Designing an antibody Fv against a bacterial DUF5615 domain-containing protein

Target, the DUF5615 domain-containing protein: MKFLADENVPLPSAVLLRHLGWNVRHIAEDCPSEKDSAVMKIARDEERILITFDRDYGELIFKRMLPSPAGIIYLRFEPYYPSEAGEIIAGLIETGKINFMGKFTVIRNDGHIRQRPLPV

Starting Fv, numbered sequentially along each chain: VH: QVQLKQSGAELVRPGASVKLSCKASGYTFTSSLINWLKKRPGQGLEWIARIYPKNGKAYYNENFKDKATLTAEKSSSNVYMQLSSLTSEDSAVYFCARTGEFYDPDLPLTLEVWGTGTTVTVSS VL: DIVMTQSQKFMSTSGGDRVSITCKTSQNVYNFVAWFQQKPGQSPKLLIYSNTNRYTGVSDRFTGSGSGTEFIFTISYAQSEDLADYFCHQSYDAVLTFGAGTKLELK

All structures here are computer models, and every outcome is a prediction drawn from them, not a measurement.

1. VH Arg50→Lys ranks about the same as the starting design. The CDR-H2 arginine rests against target His19 and hydrogen-bonds to its backbone, and the lysine also finds a hydrogen bond to His19. Either long, basic side chain seems able to reach it. Arg50 stays.

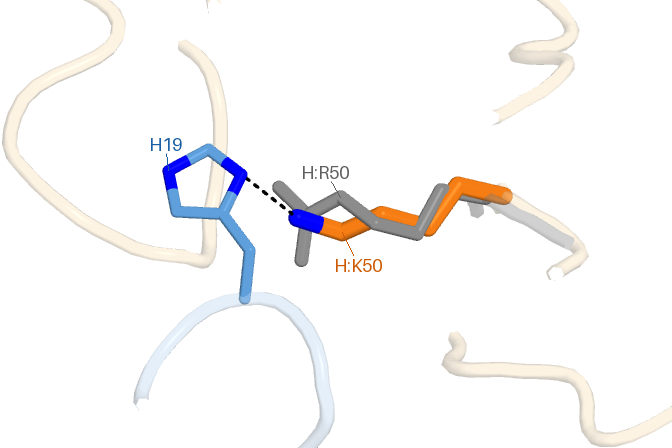
VH Arg50→Lys beside target His19, with the old side chain in gray, the new one in orange and the target in blue. In every panel, a dashed line is a polar contact in that particular model; the text goes by what most predictions agree on, which may be fewer bonds.

2. VH Tyr103→Lys / VL Tyr30→Phe ranks better and becomes the best design so far. In CDR-H3, the lysine lies against target Tyr81 as the tyrosine did. In CDR-L1, Phe30 keeps contact with target Leu11 and Glu29 but, lacking a hydroxyl, gives up the hydrogen bond to the Glu29 backbone. VL Tyr92 loses target Val15, while its backbone and VL Ala94 engage target Arg18. Neither mutation can take the credit alone.

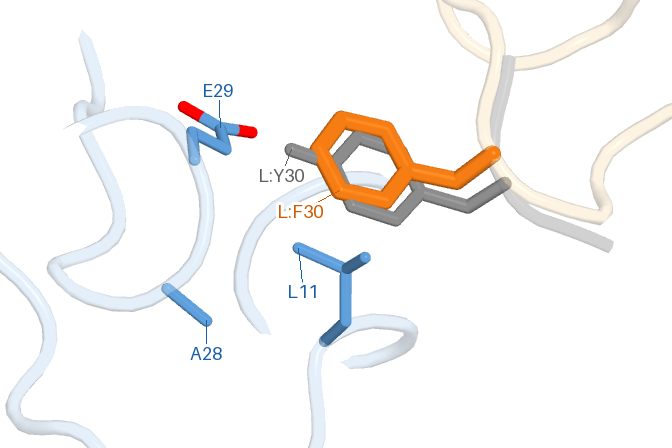
VL Tyr30→Phe with target Leu11, Ala28 and Glu29.

3. VH Leu33→Glu / VL Phe30→His ranks far worse, and the mutant cannot be placed reliably on the target. Leu33, in CDR-H1, had been touching target Leu20, and Phe30 target Leu11 and Glu29. A charge and a polar ring are plausibly poor partners for those leucines, though either could be responsible.

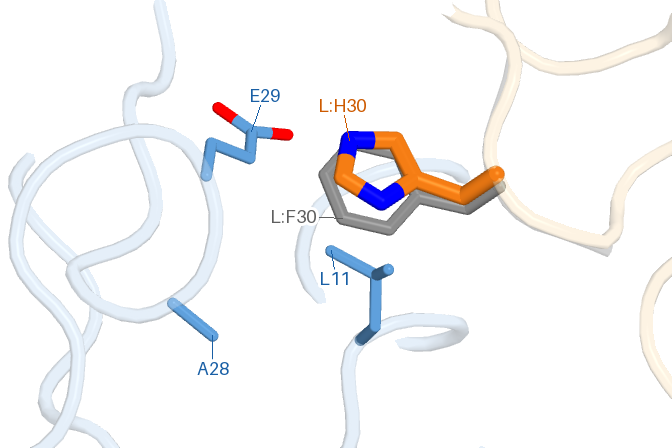
VL Phe30→His laid onto the earlier design's pose, with target Leu11, Ala28 and Glu29.

4. VH Leu33→Phe / VH Leu109→Ile / VL Phe30→Leu also ranks far worse, with the Fv sitting differently. Phe33 extends beyond target Leu20 to Leu16 and His19. However, CDR-H3 Leu109 had covered target Pro12, Val15, Leu16 and His19, and the isoleucine holds none of them consistently. VL Leu30 leaves target Leu11 and only grazes Glu29. These losses may outweigh the added contacts, but the mutations are not separated here.

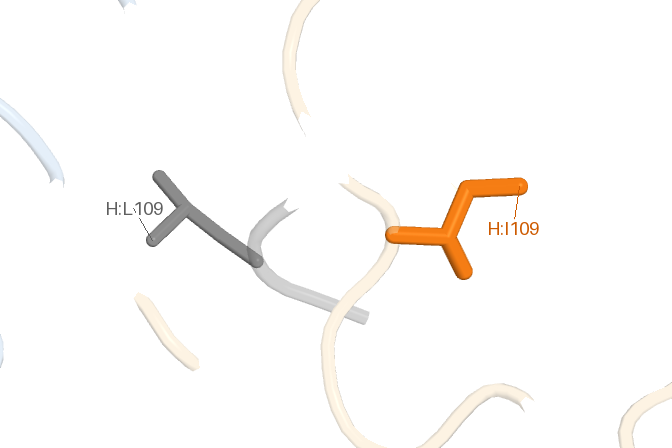
VH Leu109→Ile with the old binder laid onto the new pose, where no target residue is near enough to draw.

5. VH Leu33→Gly / VH Pro108→Ile / VL Phe30→Tyr leaves the ranking essentially unchanged and is not kept. Glycine gives up target Leu20, CDR-H3 position 108 trades target Ser83 for Leu16, and Tyr30 covers the same residues as Phe30. VH Tyr52 gains target His19 and VH Lys54 forms a salt bridge with target Glu94, while backbone hydrogen bonds to target Ser83 and Arg18 disappear. Gains and losses may simply cancel.

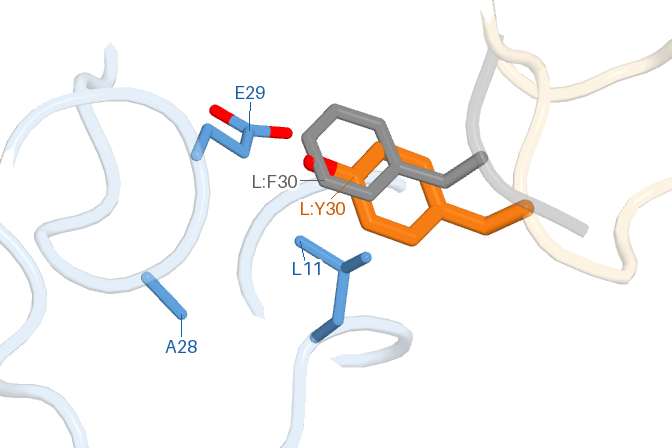
VL Phe30→Tyr with target Leu11, Ala28 and Glu29.

6. With VH Tyr59→Asp, the design ranks far worse and has no dependable modelled binding position. This CDR-H2 tyrosine lies over target Leu20 and Gly21 and hydrogen-bonds to the Leu20 backbone. Aspartate is probably too short for either job, and it brings a charge to a hydrophobic spot.

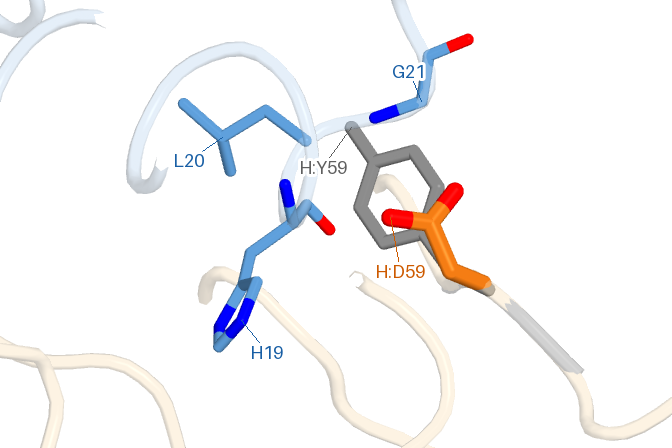
VH Tyr59→Asp laid onto the earlier design's pose, with target His19, Leu20 and Gly21.

7. VH Leu109→Pro ranks far worse. Of the patch that leucine covered, proline retains only target Val15, and the Fv moves. VH Tyr59 loses its hydrogen bond to target Leu20 and VL Phe30 loses target Leu11, despite new contacts such as a salt bridge from VH Lys54 to target Glu87. Proline likely fills too little space and may also reshape the loop.

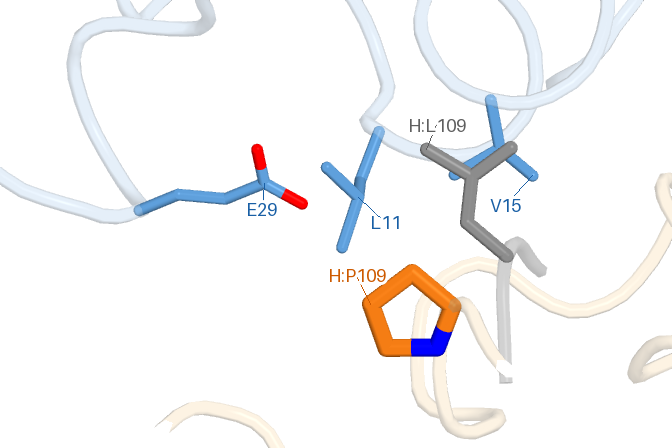
VH Leu109→Pro with the old binder laid onto the new pose, showing target Leu11, Val15 and Glu29.

8. The VH Arg50→Thr mutant ranks far worse. Arginine's hydrogen bond and packing with target His19 go, and threonine makes no lasting contact in their place. VH Leu109 also loses His19, and contacts with target Ser83 and Glu94 lapse. Since lysine is tolerated here, reach, and perhaps positive charge, appears to matter.

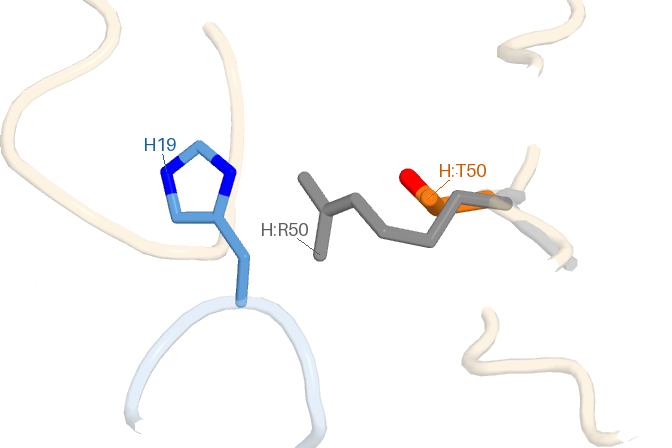
VH Arg50→Thr with target His19.

9. VH Leu33→Phe on its own ranks better and is carried forward. Where leucine met only target Leu20, the ring spans Leu16, His19 and Leu20. The broader hydrophobic contact apparently outweighs the loss of target Ser83 by VH Phe102 and Pro108. This also suggests that the trouble in mutant 4 came from its other mutations.

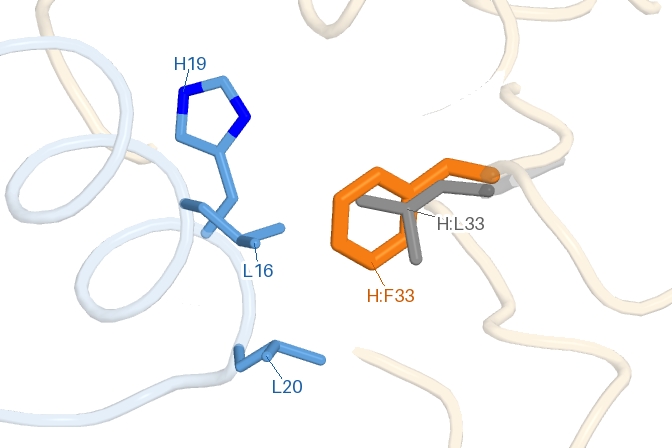
VH Leu33→Phe with target Leu16, His19 and Leu20.

10. VH Lys103→Arg / VH Pro105→Trp ranks worse than the best design so far. Arginine keeps target Tyr81, and in the same loop tryptophan spreads over target Tyr80, Tyr81 and Pro82, where proline only brushed Pro82. VH Phe102 regains its backbone hydrogen bond to target Ser83, but VH Leu109 loses target Pro12. The contacts do not clearly explain the drop; replacing proline may unsettle CDR-H3.

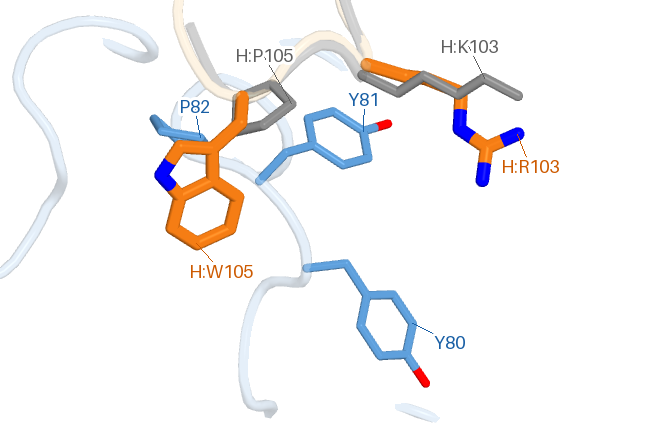
VH Pro105→Trp / VH Lys103→Arg with target Tyr80, Tyr81 and Pro82.

11. VH Leu109→Phe ranks better, giving a new best design so far. Its target partners are still Pro12, Val15, Leu16 and His19, so the gain involves no new ones. The larger, flat side chain probably fills this mostly nonpolar patch more fully, which fits the poor results with proline and with the mutant containing isoleucine.

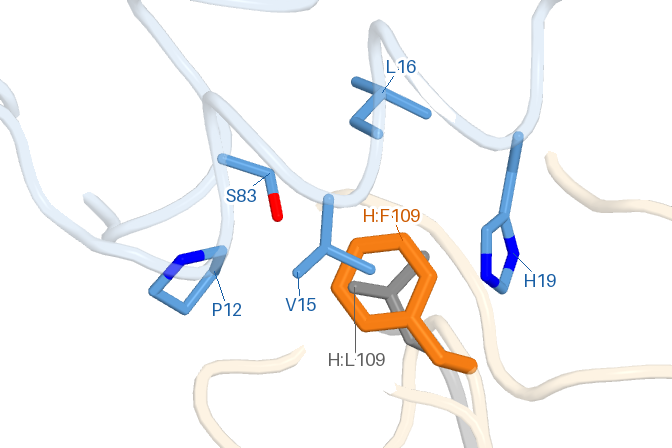
VH Leu109→Phe with target Pro12, Val15, Leu16, His19 and Ser83.

12. VH Ser32→Gly / VH Lys54→Arg / VL Asp93→Gly ranks better, and all three are kept. CDR-H1 position 32 stays clear of steady contact either way. In CDR-H2, Arg54 forms a salt bridge with target Glu94, whereas the lysine had no stable partner. CDR-L3 Gly93 preserves the hydrogen bond to target His19, which uses the binder's backbone, and neighbouring VL Tyr92 now leans on target Arg18. The salt bridge is a plausible contributor, but is not tested alone.

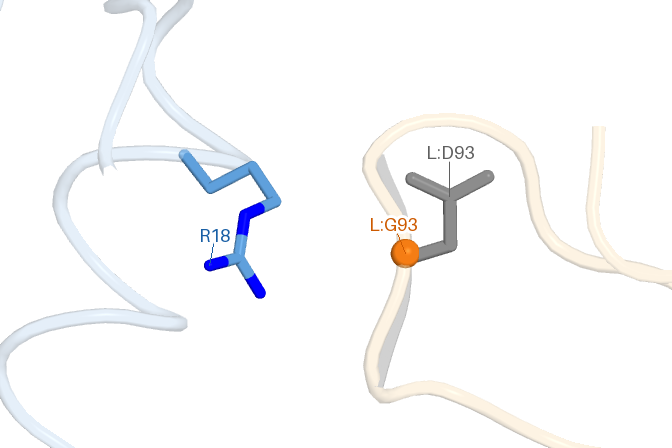
VL Asp93→Gly with target Arg18.

13. VH Tyr59→Trp / VL Phe30→Leu ranks worse. Tryptophan keeps the packing and hydrogen bond at target Leu20 but misses Gly21. Phe30 by now spans target Leu11, Ala28 and Glu29, while leucine reaches only Leu11, and VL Ala94 loses target Arg18. Reduced coverage at either site could account for the decline.

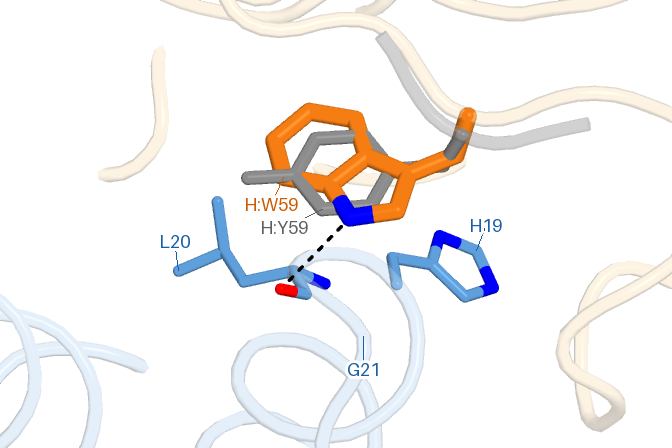
VH Tyr59→Trp with target His19, Leu20 and Gly21.

14. VH Arg54→Tyr / VH Pro108→Asp / VL Tyr92→Gly ranks far worse, leaving the docking uncertain. The mutations remove the charge that paired with target Glu94, replace a proline that skimmed target Ser83, and strip away a major CDR-L3 side chain. Tyr92 had contacted target Leu11, Val15, Arg18 and Glu29, with hydrogen bonds to Arg18 and Glu29. Its loss is the likeliest cause, though the others may contribute.

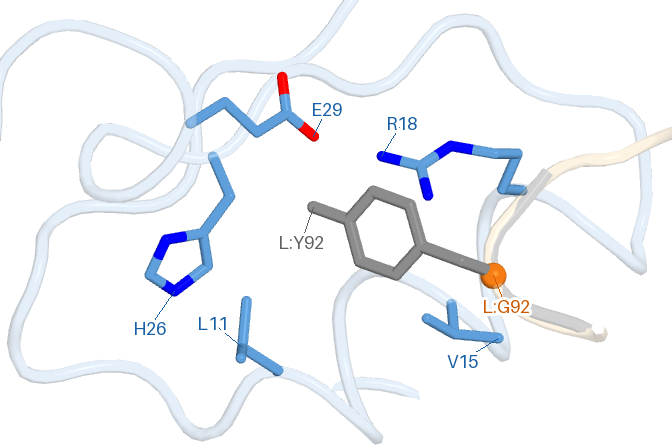
VL Tyr92→Gly laid onto the earlier design's pose, with target Leu11, Val15, Arg18, His26 and Glu29.

15. VH Tyr52→Met / VL Phe30→Ile ranks worse and is set aside. In CDR-H2, methionine still touches target Leu20. Isoleucine, like leucine in mutant 13, retains target Leu11 but loses Ala28 and Glu29. VH Tyr59 also drops its hydrogen bond, and VL Tyr92 and Ala94 lose their packing against target Arg18. Either ring may have helped seat its neighbours.

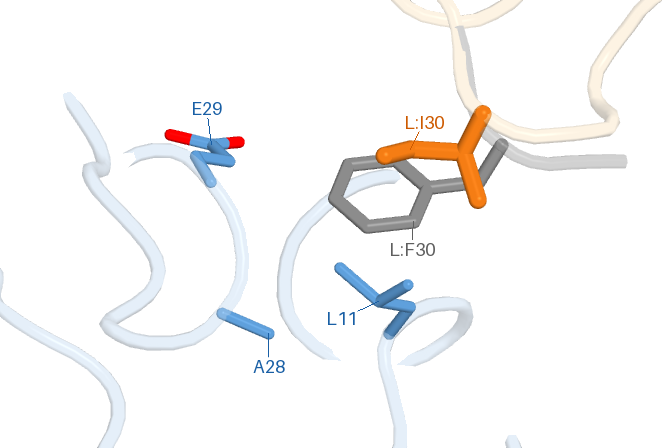
VL Phe30→Ile with target Leu11, Ala28 and Glu29.

The best design overall is mutant 12, which ranks far better than the start and has a confidently predicted interface. It carries VH Ser32→Gly / Leu33→Phe / Lys54→Arg / Tyr103→Lys / Leu109→Phe and VL Tyr30→Phe / Asp93→Gly.

Final sequence: VH: QVQLKQSGAELVRPGASVKLSCKASGYTFTSGFINWLKKRPGQGLEWIARIYPRNGKAYYNENFKDKATLTAEKSSSNVYMQLSSLTSEDSAVYFCARTGEFKDPDLPFTLEVWGTGTTVTVSS VL: DIVMTQSQKFMSTSGGDRVSITCKTSQNVFNFVAWFQQKPGQSPKLLIYSNTNRYTGVSDRFTGSGSGTEFIFTISYAQSEDLADYFCHQSYGAVLTFGAGTKLELK

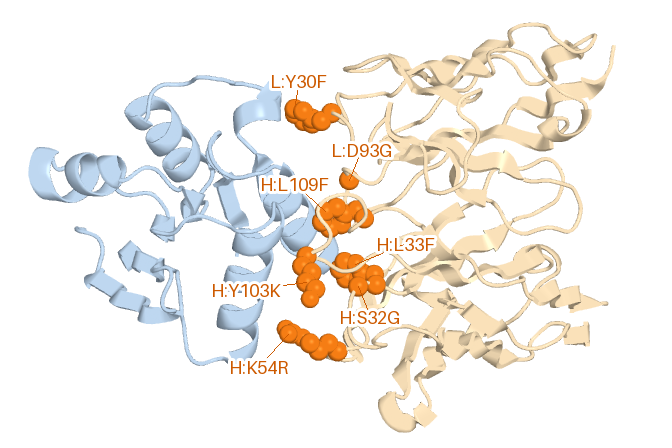
The final complex, with the target in pale blue, the binder in pale orange and the side chains that differ from the start as orange spheres.

For this target, the predictions favor broad hydrophobic coverage of the helix running from Leu11 to Leu20. Phenylalanine at VH 33 and VH 109 has the clearest support, since each improves the ranking alone. Target His19 calls for a long basic side chain at VH 50 and also takes hydrogen bonds from the VL 91 and 93 backbones. Tyrosine at VH 59 suits target Leu20 and Gly21.

With less certainty, because they change only in combination, the predictions favor Phe or Tyr at VL 30 and Tyr at VL 92 around target Leu11 and Glu29, Tyr at VH 52 beside target Leu20, and Arg at VH 54 opposite target Glu94. VL Phe32 and VH Phe102 also cover the helix but are never varied. The changes to avoid are shortening VH 50, putting proline at VH 109, placing acidic side chains against target Leu20, and swapping the VL rings for smaller side chains.